The target is the anti-sigma factor antagonist from Saccharothrix.

Target sequence: MSEEPTSAPITVRADTIGDVPVLRIAGELDMQTTEVVRGELLVRLDVAGGPLVLDLTEVTFLSSSGLALLVEAAQHAERRGTAFVIAAAHRAVLRPIQATNLDEELPVYPRLDHALAALGGPTGARTSSPGD

Starting binder sequence: RRRFFRNRRDFNIHILRAFLSQRRGYLEEFGIDFDELEAALDDSDDDDGIDDLLEPFDYAMYFDSDGDFDDDISALFGSDDFRRALRRIIRRQ

The predicted pose of the binder on its target:
Amino acid sequence: MSEEPTSAPITVRADTIGDVPVLRIAGELDMQTTEVVRGELLVRLDVAGGPLVLDLTEVTFLSSSGLALLVEAAQHAERRGTAFVIAAAHRAVLRPIQATNLDEELPVYPRLDHALAALGGPTGARTSSPGD
Amino acid sequence: RRRFFRNRRDFNIHILRAFLSQRRGYLEEFGIDFDELEAALDDSDDDDGIDDLLEPFDYAMYFDSDGDFDDDISALFGSDDFRRALRRIIRRQ
Repeated sequence: MSEEPTSAPITVRADTIGDVPVLRIAGELDMQTTEVVRGELLVRLDVAGGPLVLDLTEVTFLSSSGLALLVEAAQHAERRGTAFVIAAAHRAVLRPIQATNLDEELPVYPRLDHALAALGGPTGARTSSPGD
Repeated sequence: RRRFFRNRRDFNIHILRAFLSQRRGYLEEFGIDFDELEAALDDSDDDDGIDDLLEPFDYAMYFDSDGDFDDDISALFGSDDFRRALRRIIRRQ
């Protein structure tokens, strides 16, 4: 028998697309899994000068703990001067944000490519020198 | 500056306020004035009644619905525990 435990694990994967760090989350963001994501997310927001995309397009449930983490991350990014955006597609993520009027506080985009574009993704012609 | 919450409790009160503001009809059925309730939510950082309301319930889960949770929401408002918690915070004003 190859039955796996029935707990609802969360998957956290780091990726890089066009020199933009992307943290990909899959599963359910509840009280227990949010703490796992918090550790990975806040460490990456502390990387000096770098943007970050939080990819929630495979997240299918968002508790109040998960929603609070998103707000905390956005606040942390603002304090650090880190460009931070969120990609989310599932109504279980989008509806709580809209219903609580947090869509003005959270930079949420419907697809990963939209989120990357919002950070000024790899367009060569636009950023020949980042400091100038 | 963006408006951010001081702590998790203030955030959870914001979530609760949003949930209750969409459910004024249920509040009226049980004789609870939303404006009074909202004032109580705004006024007390140390109100144990608010904490009792926040801890057993995750109100964010009820926003992912096109009416799918109407029976569950009705049962919540019919619950003695939930109604007792709401009345406690109004009485503590």

Every structure and binding outcome here comes from prediction, and none has been measured.

## Variant 1

Q: What do M61L, in the binder's helix 3, and F63N, in the following loop, do together?

A: They make no real difference in silico, so the starting binder remains the working design. Met61 only grazes the target's Phe61, whereas leucine rests against it and Pro96. Asn63 gives up phenylalanine's contacts with the target's Pro96, Ala99 and Thr100, while the binder's backbone gains hydrogen bonds to Arg91 and Arg95. Gains and losses may cancel.

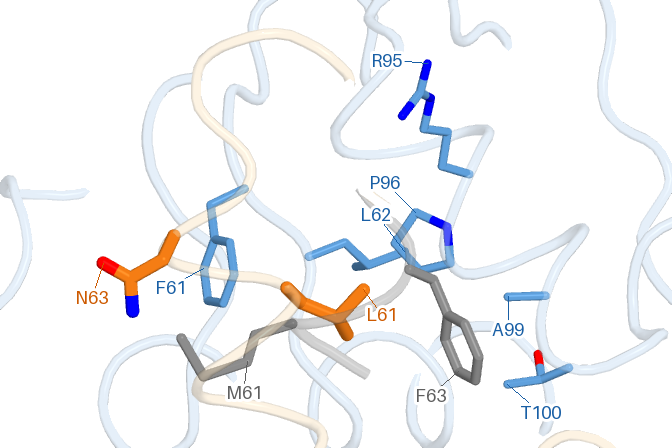
M61L and F63N near the target's Phe61, Pro96 and Thr100, with old side chains gray, new ones orange and target residues blue. Only one of the repeated predictions is pictured each time, with dashes for its possible hydrogen bonds; the discussion ignores those that don't recur across predictions.

## Variant 2

Q: How do R1A and R3Q, in the binder's opening loop, fare?

A: Predicted stability is about level, and neither is kept. Neither arginine is much engaged. Ala1 brushes the target's Glu78, and Gln3 lies against Glu105, its backbone hydrogen bonding to Gln75. The binder shifts, trading some contacts for others.

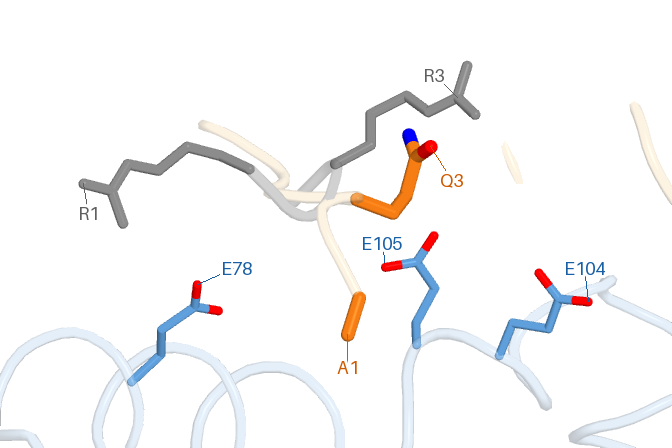
R1A and R3Q with the target's Glu78, Glu104 and Glu105.

## Variant 3

Q: What follows from I15N in the binder's helix 1?

A: It is predicted to destabilize the complex severely and is discarded. Ile15 sits against the target's Thr100, while the asparagine variant cannot be placed reliably. A polar amide probably suits this largely nonpolar contact poorly.

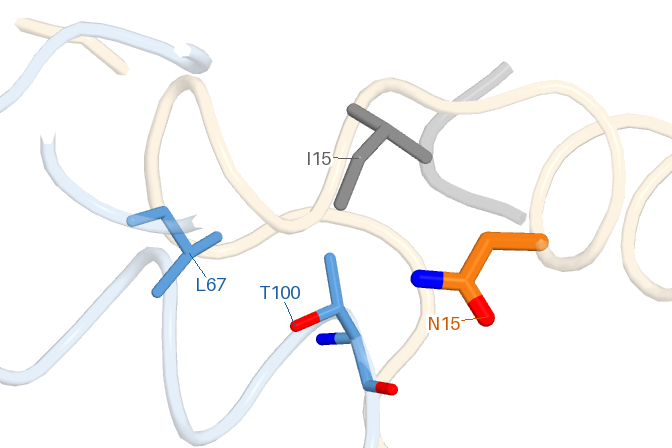
I15N overlaid on the earlier pose, beside the target's Leu67 and Thr100.

## Variant 4

Q: What about A60S in helix 3, paired with the loop edit F63Y?

A: The pair underperforms in silico and is dropped. In the working design, Ala60 touches the target's Ser64, and Phe63 covers Pro96, Ala99 and Thr100. Each edit adds a hydroxyl, but with no trustworthy pose, neither can be singled out.

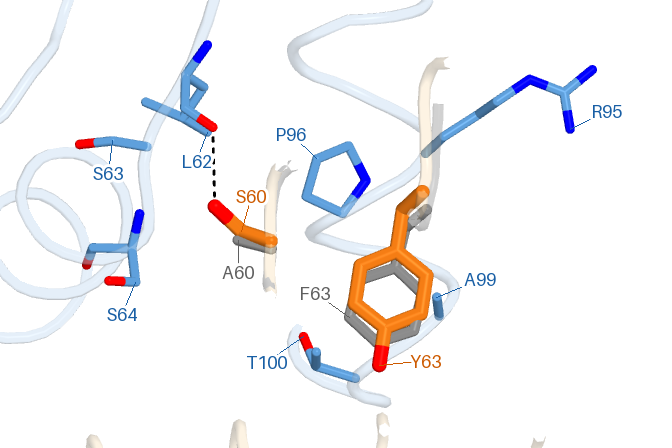
A60S and F63Y near the target's Ser64, Pro96 and Thr100.

## Variant 5

Q: How does the binder respond to Q22W in helix 1 and D58L in helix 3?

A: It underperforms badly in silico, and both are rejected. Gln22 only skims the target's Ala99, but Asp58 touches Ser63 and hydrogen bonds to Ser64's side chain and backbone. Leucine cannot make those bonds, and tryptophan adds bulk. Either might matter, as the pose is uncertain.

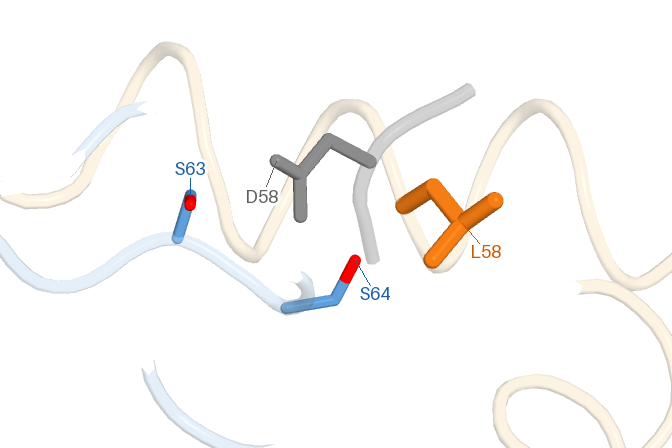
D58L beside the target's Ser63 and Ser64.

## Variant 6

Q: What happens with I15L in helix 1 and D58E in helix 3?

A: The computed outcome hardly moves, and the working design stands. Leu15 keeps the nonpolar contact with the target's Thr100. The longer Glu58 loses aspartate's hold on Ser63 and Ser64, but the binder shifts, bringing its Tyr62 against the target's Ser63 and its His14 against Leu102. Asp58's bonds thus appear replaceable.

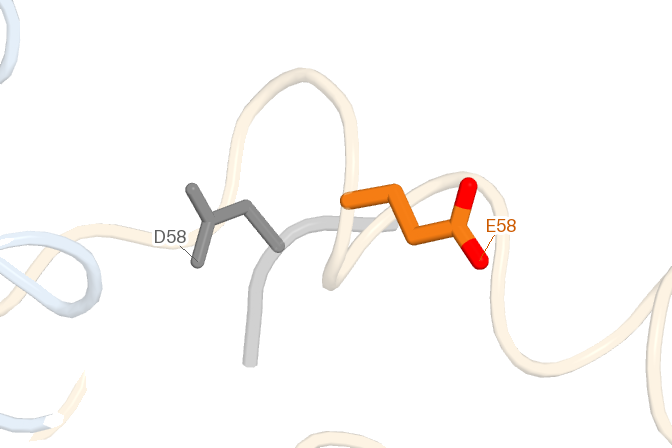
D58E, with the old binder overlaid on the new pose and no target residue near enough to draw.

## Variant 7

Q: Does R2K, in the opening loop, change anything?

A: It is roughly neutral in silico and is not retained. Arg2 lies along the target's Glu105 and hydrogen bonds to its backbone. Lysine keeps the charge but only brushes this acidic patch. A new salt bridge from the binder's Asp64 to the target's Arg95 may compensate.

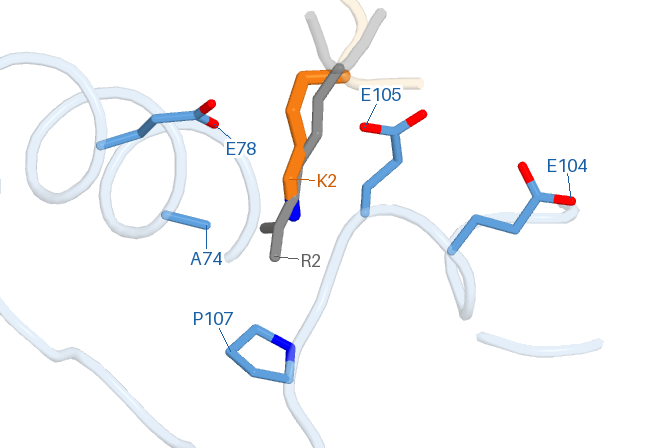
R2K with the target's Glu78, Glu104 and Glu105.

## Variant 8

Q: What does I15Q do in helix 1?

A: A large destabilization is predicted, and isoleucine stays. No dependable pose replaces the one with Ile15 against the target's Thr100. Both amides fare badly while leucine was tolerated, suggesting that this position needs a hydrophobic side chain.

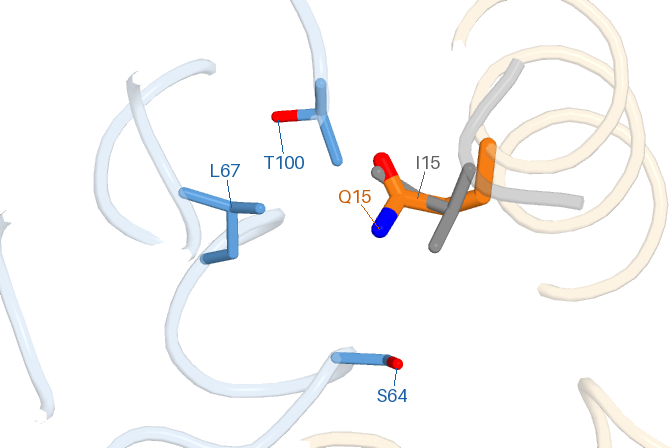
I15Q among the target's Ser64, Leu67 and Thr100.

## Variant 9

Q: And I15N combined with A60I in helix 3?

A: This variant underperforms by a wide margin in silico and is set aside. Ile15 and Ala60 ordinarily meet the target's Thr100 and Ser64, but here the placement is unreliable. I15N alone does similar damage, so little can be learned about Ile60.

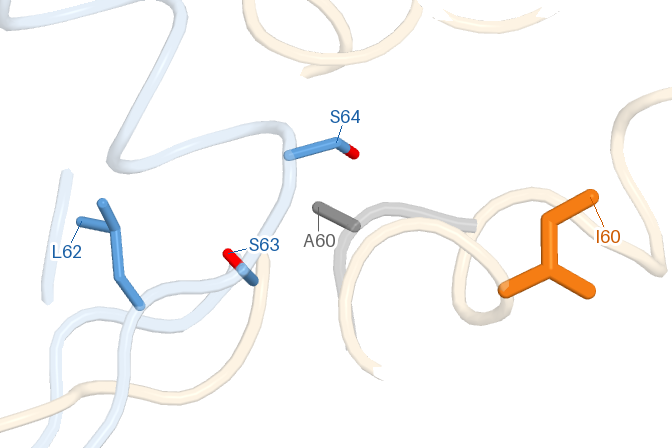
A60I overlaid on the earlier pose, near the target's Leu62, Ser63 and Ser64.

## Variant 10

Q: How does R8I, in helix 1, compare?

A: It performs about the same in silico, leaving the working design unchanged. Arg8 leans on the target's Ala68, which the shorter isoleucine scarcely reaches. The binder resettles, its Gln22 hydrogen bonding to the backbone of the target's Ala99 as some other contacts lapse. Arg8 seems dispensable.

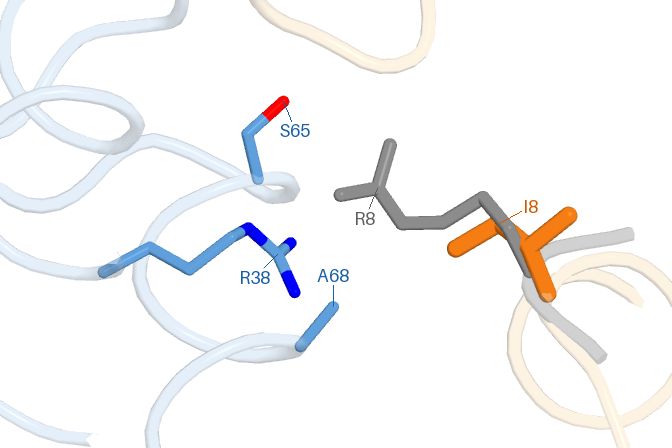
R8I near the target's Arg38, Ser65 and Ala68.

## Variant 11

Q: What comes of F4H in the opening loop and Y62R in helix 3?

A: The pair is predicted to stabilize the complex and becomes the working design. Tyr62 has no lasting contact, whereas Arg62 forms a salt bridge with the target's Glu28 and lies against its Phe61. His4 retains only a trace of phenylalanine's contact with Gln75. Elsewhere, the binder's Phe57 reaches the target's Ser64. Arginine's charge and long stem plausibly explain the gain, though the edits are not separated.

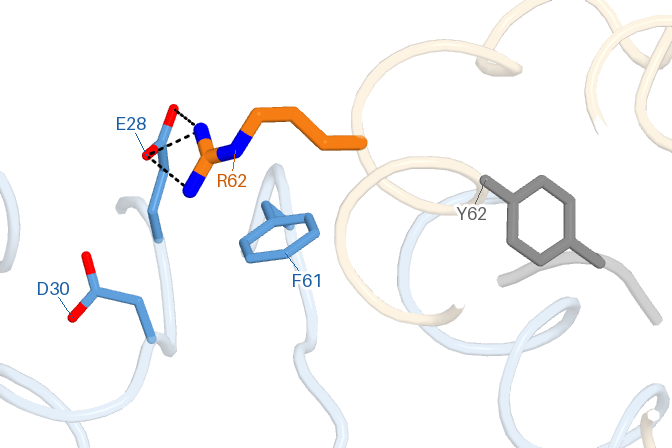
Y62R by the target's Glu28, Asp30 and Phe61, with the old binder overlaid on the new pose.

## Variant 12

Q: What is the effect of F5S in the opening loop with F57Q in helix 3?

A: They are predicted to destabilize the complex sharply, and both phenylalanines stay. Phe5 covers the target's Val71 and Leu102, and Phe57 its Ser64 and Thr100. The variant has no credible pose. Losing nonpolar surface is a likely cause, but each edit's share is unknown.

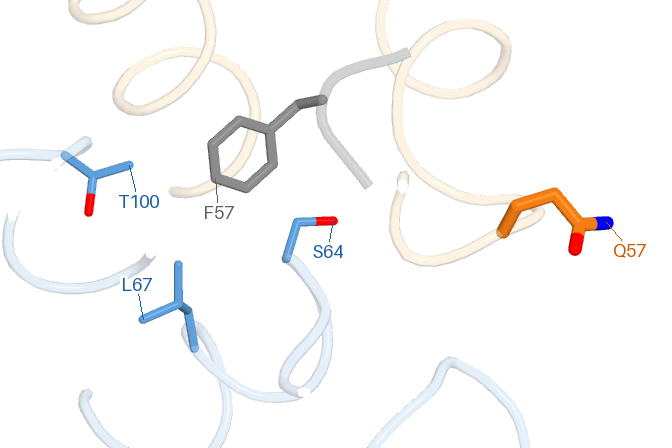
F57Q overlaid on the earlier pose, by the target's Ser64, Leu67 and Thr100.

## Variant 13

Q: Where does R62I, in helix 3, lead?

A: It underperforms in silico, so arginine remains. Isoleucine still touches the target's Phe61 but cannot pair with Glu28, and the binder's Phe57 leaves the target's Ser64. This single edit supports the inference that the salt bridge matters.

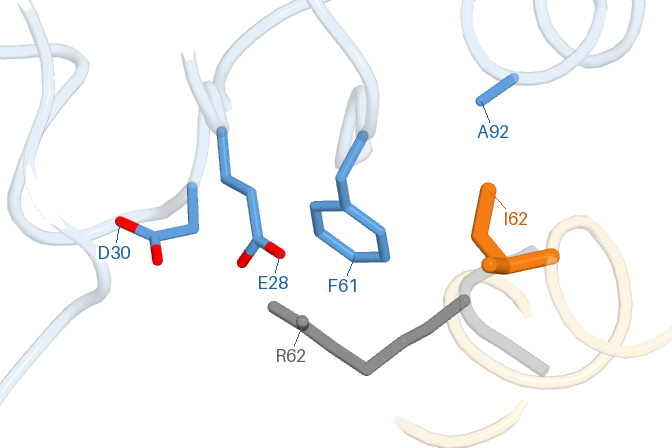
R62I with the target's Glu28, Asp30 and Phe61.

## Variant 14

Q: How do M61K in helix 3 and D66Q in the next loop turn out?

A: Together they are predicted to destabilize the complex and are not adopted. Met61 rests on the target's Pro96 and Asp66 grazes Arg95, while neither replacement holds a contact. The binder's Phe57 and Asp58 also lose packing against the target's Ser64. Lysine's charge may be unwelcome at a nonpolar spot, though D66Q could contribute.

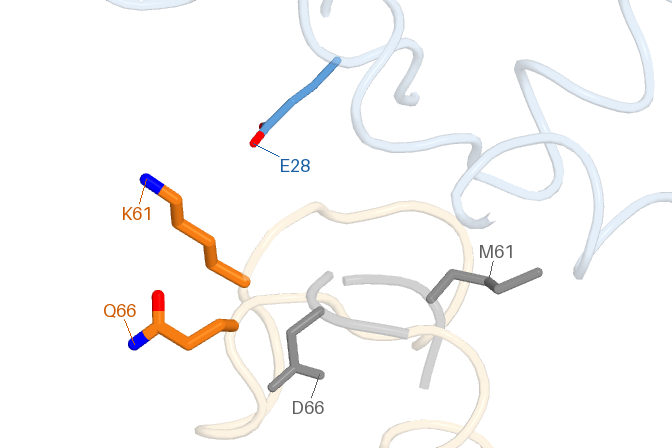
M61K and D66Q with the target's Glu28, the old binder overlaid on the new pose.

## Variant 15

Q: What does H14Y bring to helix 1?

A: It outperforms the working design in silico and takes its place. His14 hydrogen bonds to the backbone of the target's Thr100 and touches Leu102. Tyrosine keeps only the Leu102 contact, which its larger ring may suit better. The binder's Phe19 also reaches the target's Ala99, and its Asp72 replaces Asp64 as the partner of Arg95, so the benefit may be partly indirect.

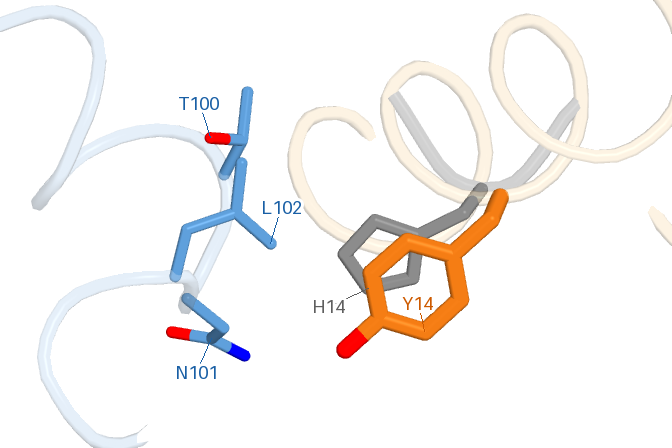
H14Y beside the target's Thr100, Asn101 and Leu102.

## Variant 16

Q: What results from F11W in helix 1 together with the loop edit F63Y?

A: The combination is predicted to stabilize the complex, and both are carried forward. Phe11 contacts the target's Leu67, Ala68, Val71 and Leu102. The broader Trp11 spans Ala68, Val71 and Glu72, while the binder's Ile15 moves from Ser64 and Thr100 onto Leu67 and Ala68, and its Tyr14 gains Val71. Position 63 loses a backbone hydrogen bond to the target's Arg95, keeping only faint contact. The repacking of helix 1 seems the likelier cause, but neither edit is isolated.

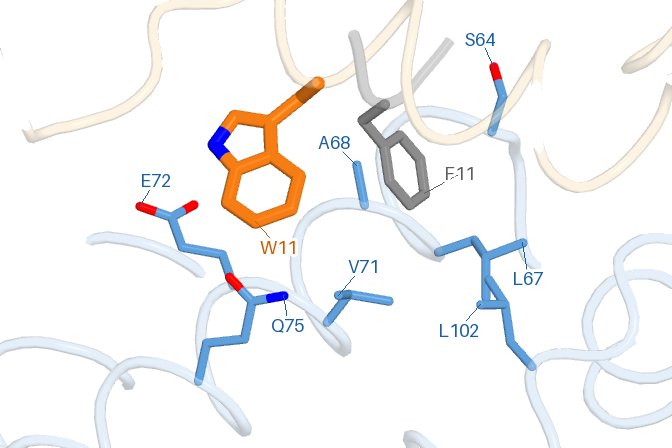
F11W among the target's Leu67, Ala68, Val71 and Glu72.

## Variant 17

Q: What if helix 1 takes W11F and Y14W?

A: This arrangement underperforms in silico and is not kept. Phe11 regains the target's Leu67 but loses Glu72, and Trp14 holds Leu102 without tyrosine's Val71 contact. The binder's Ile15 slips back to the target's Ser64 and Thr100. Where the larger ring sits appears to matter, though either edit could be responsible.

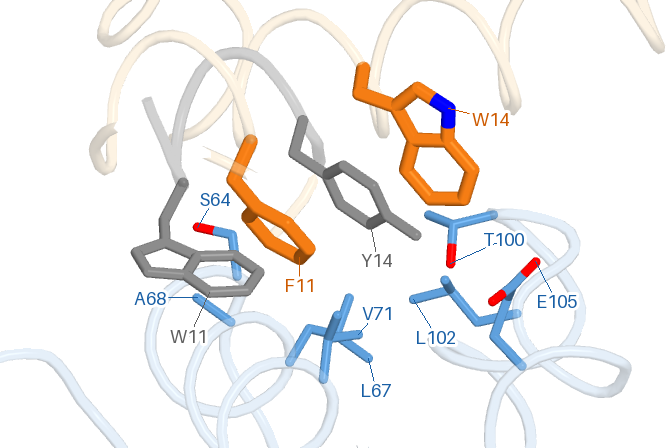
W11F and Y14W near the target's Leu67, Ala68, Val71 and Leu102.

## What the target wants

The best design is variant 16, carrying F4H, F11W, H14Y, Y62R and F63Y. It far outperforms the start in silico, with a confidently predicted interface.

Final binder sequence: RRRHFRNRRDWNIYILRAFLSQRRGYLEEFGIDFDELEAALDDSDDDDGIDDLLEPFDYAMRYDSDGDFDDDISALFGSDDFRRALRRIIRRQ

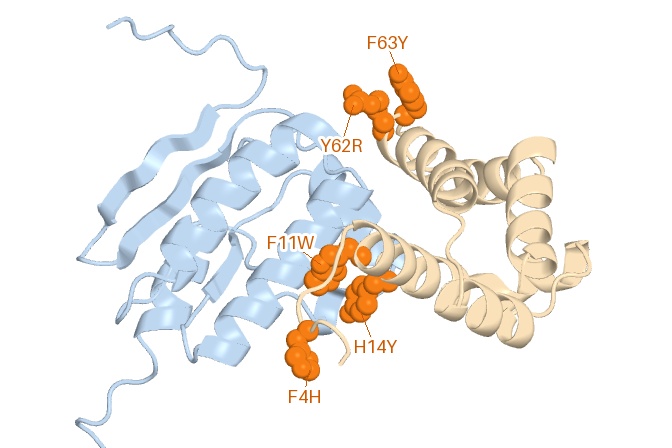
The final complex, with the target pale blue, the binder pale orange and side chains that differ from the start as orange spheres.

The predictions favor a hydrophobic face on the binder's helix 1, with Trp11, Tyr14 and Ile15 covering the target's Leu67, Ala68, Val71 and Leu102, and Ala18 and Phe19 extending the contact to Thr100 and Ala99. In helix 3, they favor nonpolar side chains like Phe57 and Met61, against the target's Ser64 and Pro96 respectively, and an arginine at 62 that reaches Glu28. The binder's Asp58 hydrogen bonds to the target's Ser64, though it seems replaceable, and its Asp64 and Asp72 complement the basic patch of Arg91 and Arg95.

The binder's first three positions and position 8 appear tolerant. The predictions argue most clearly against polar amides at 15 and against trading Arg62 for isoleucine. Less certainly, since these edits came in pairs, they discourage polar residues at 5 and 57, lysine at 61, and moving the tryptophan from 11 to 14.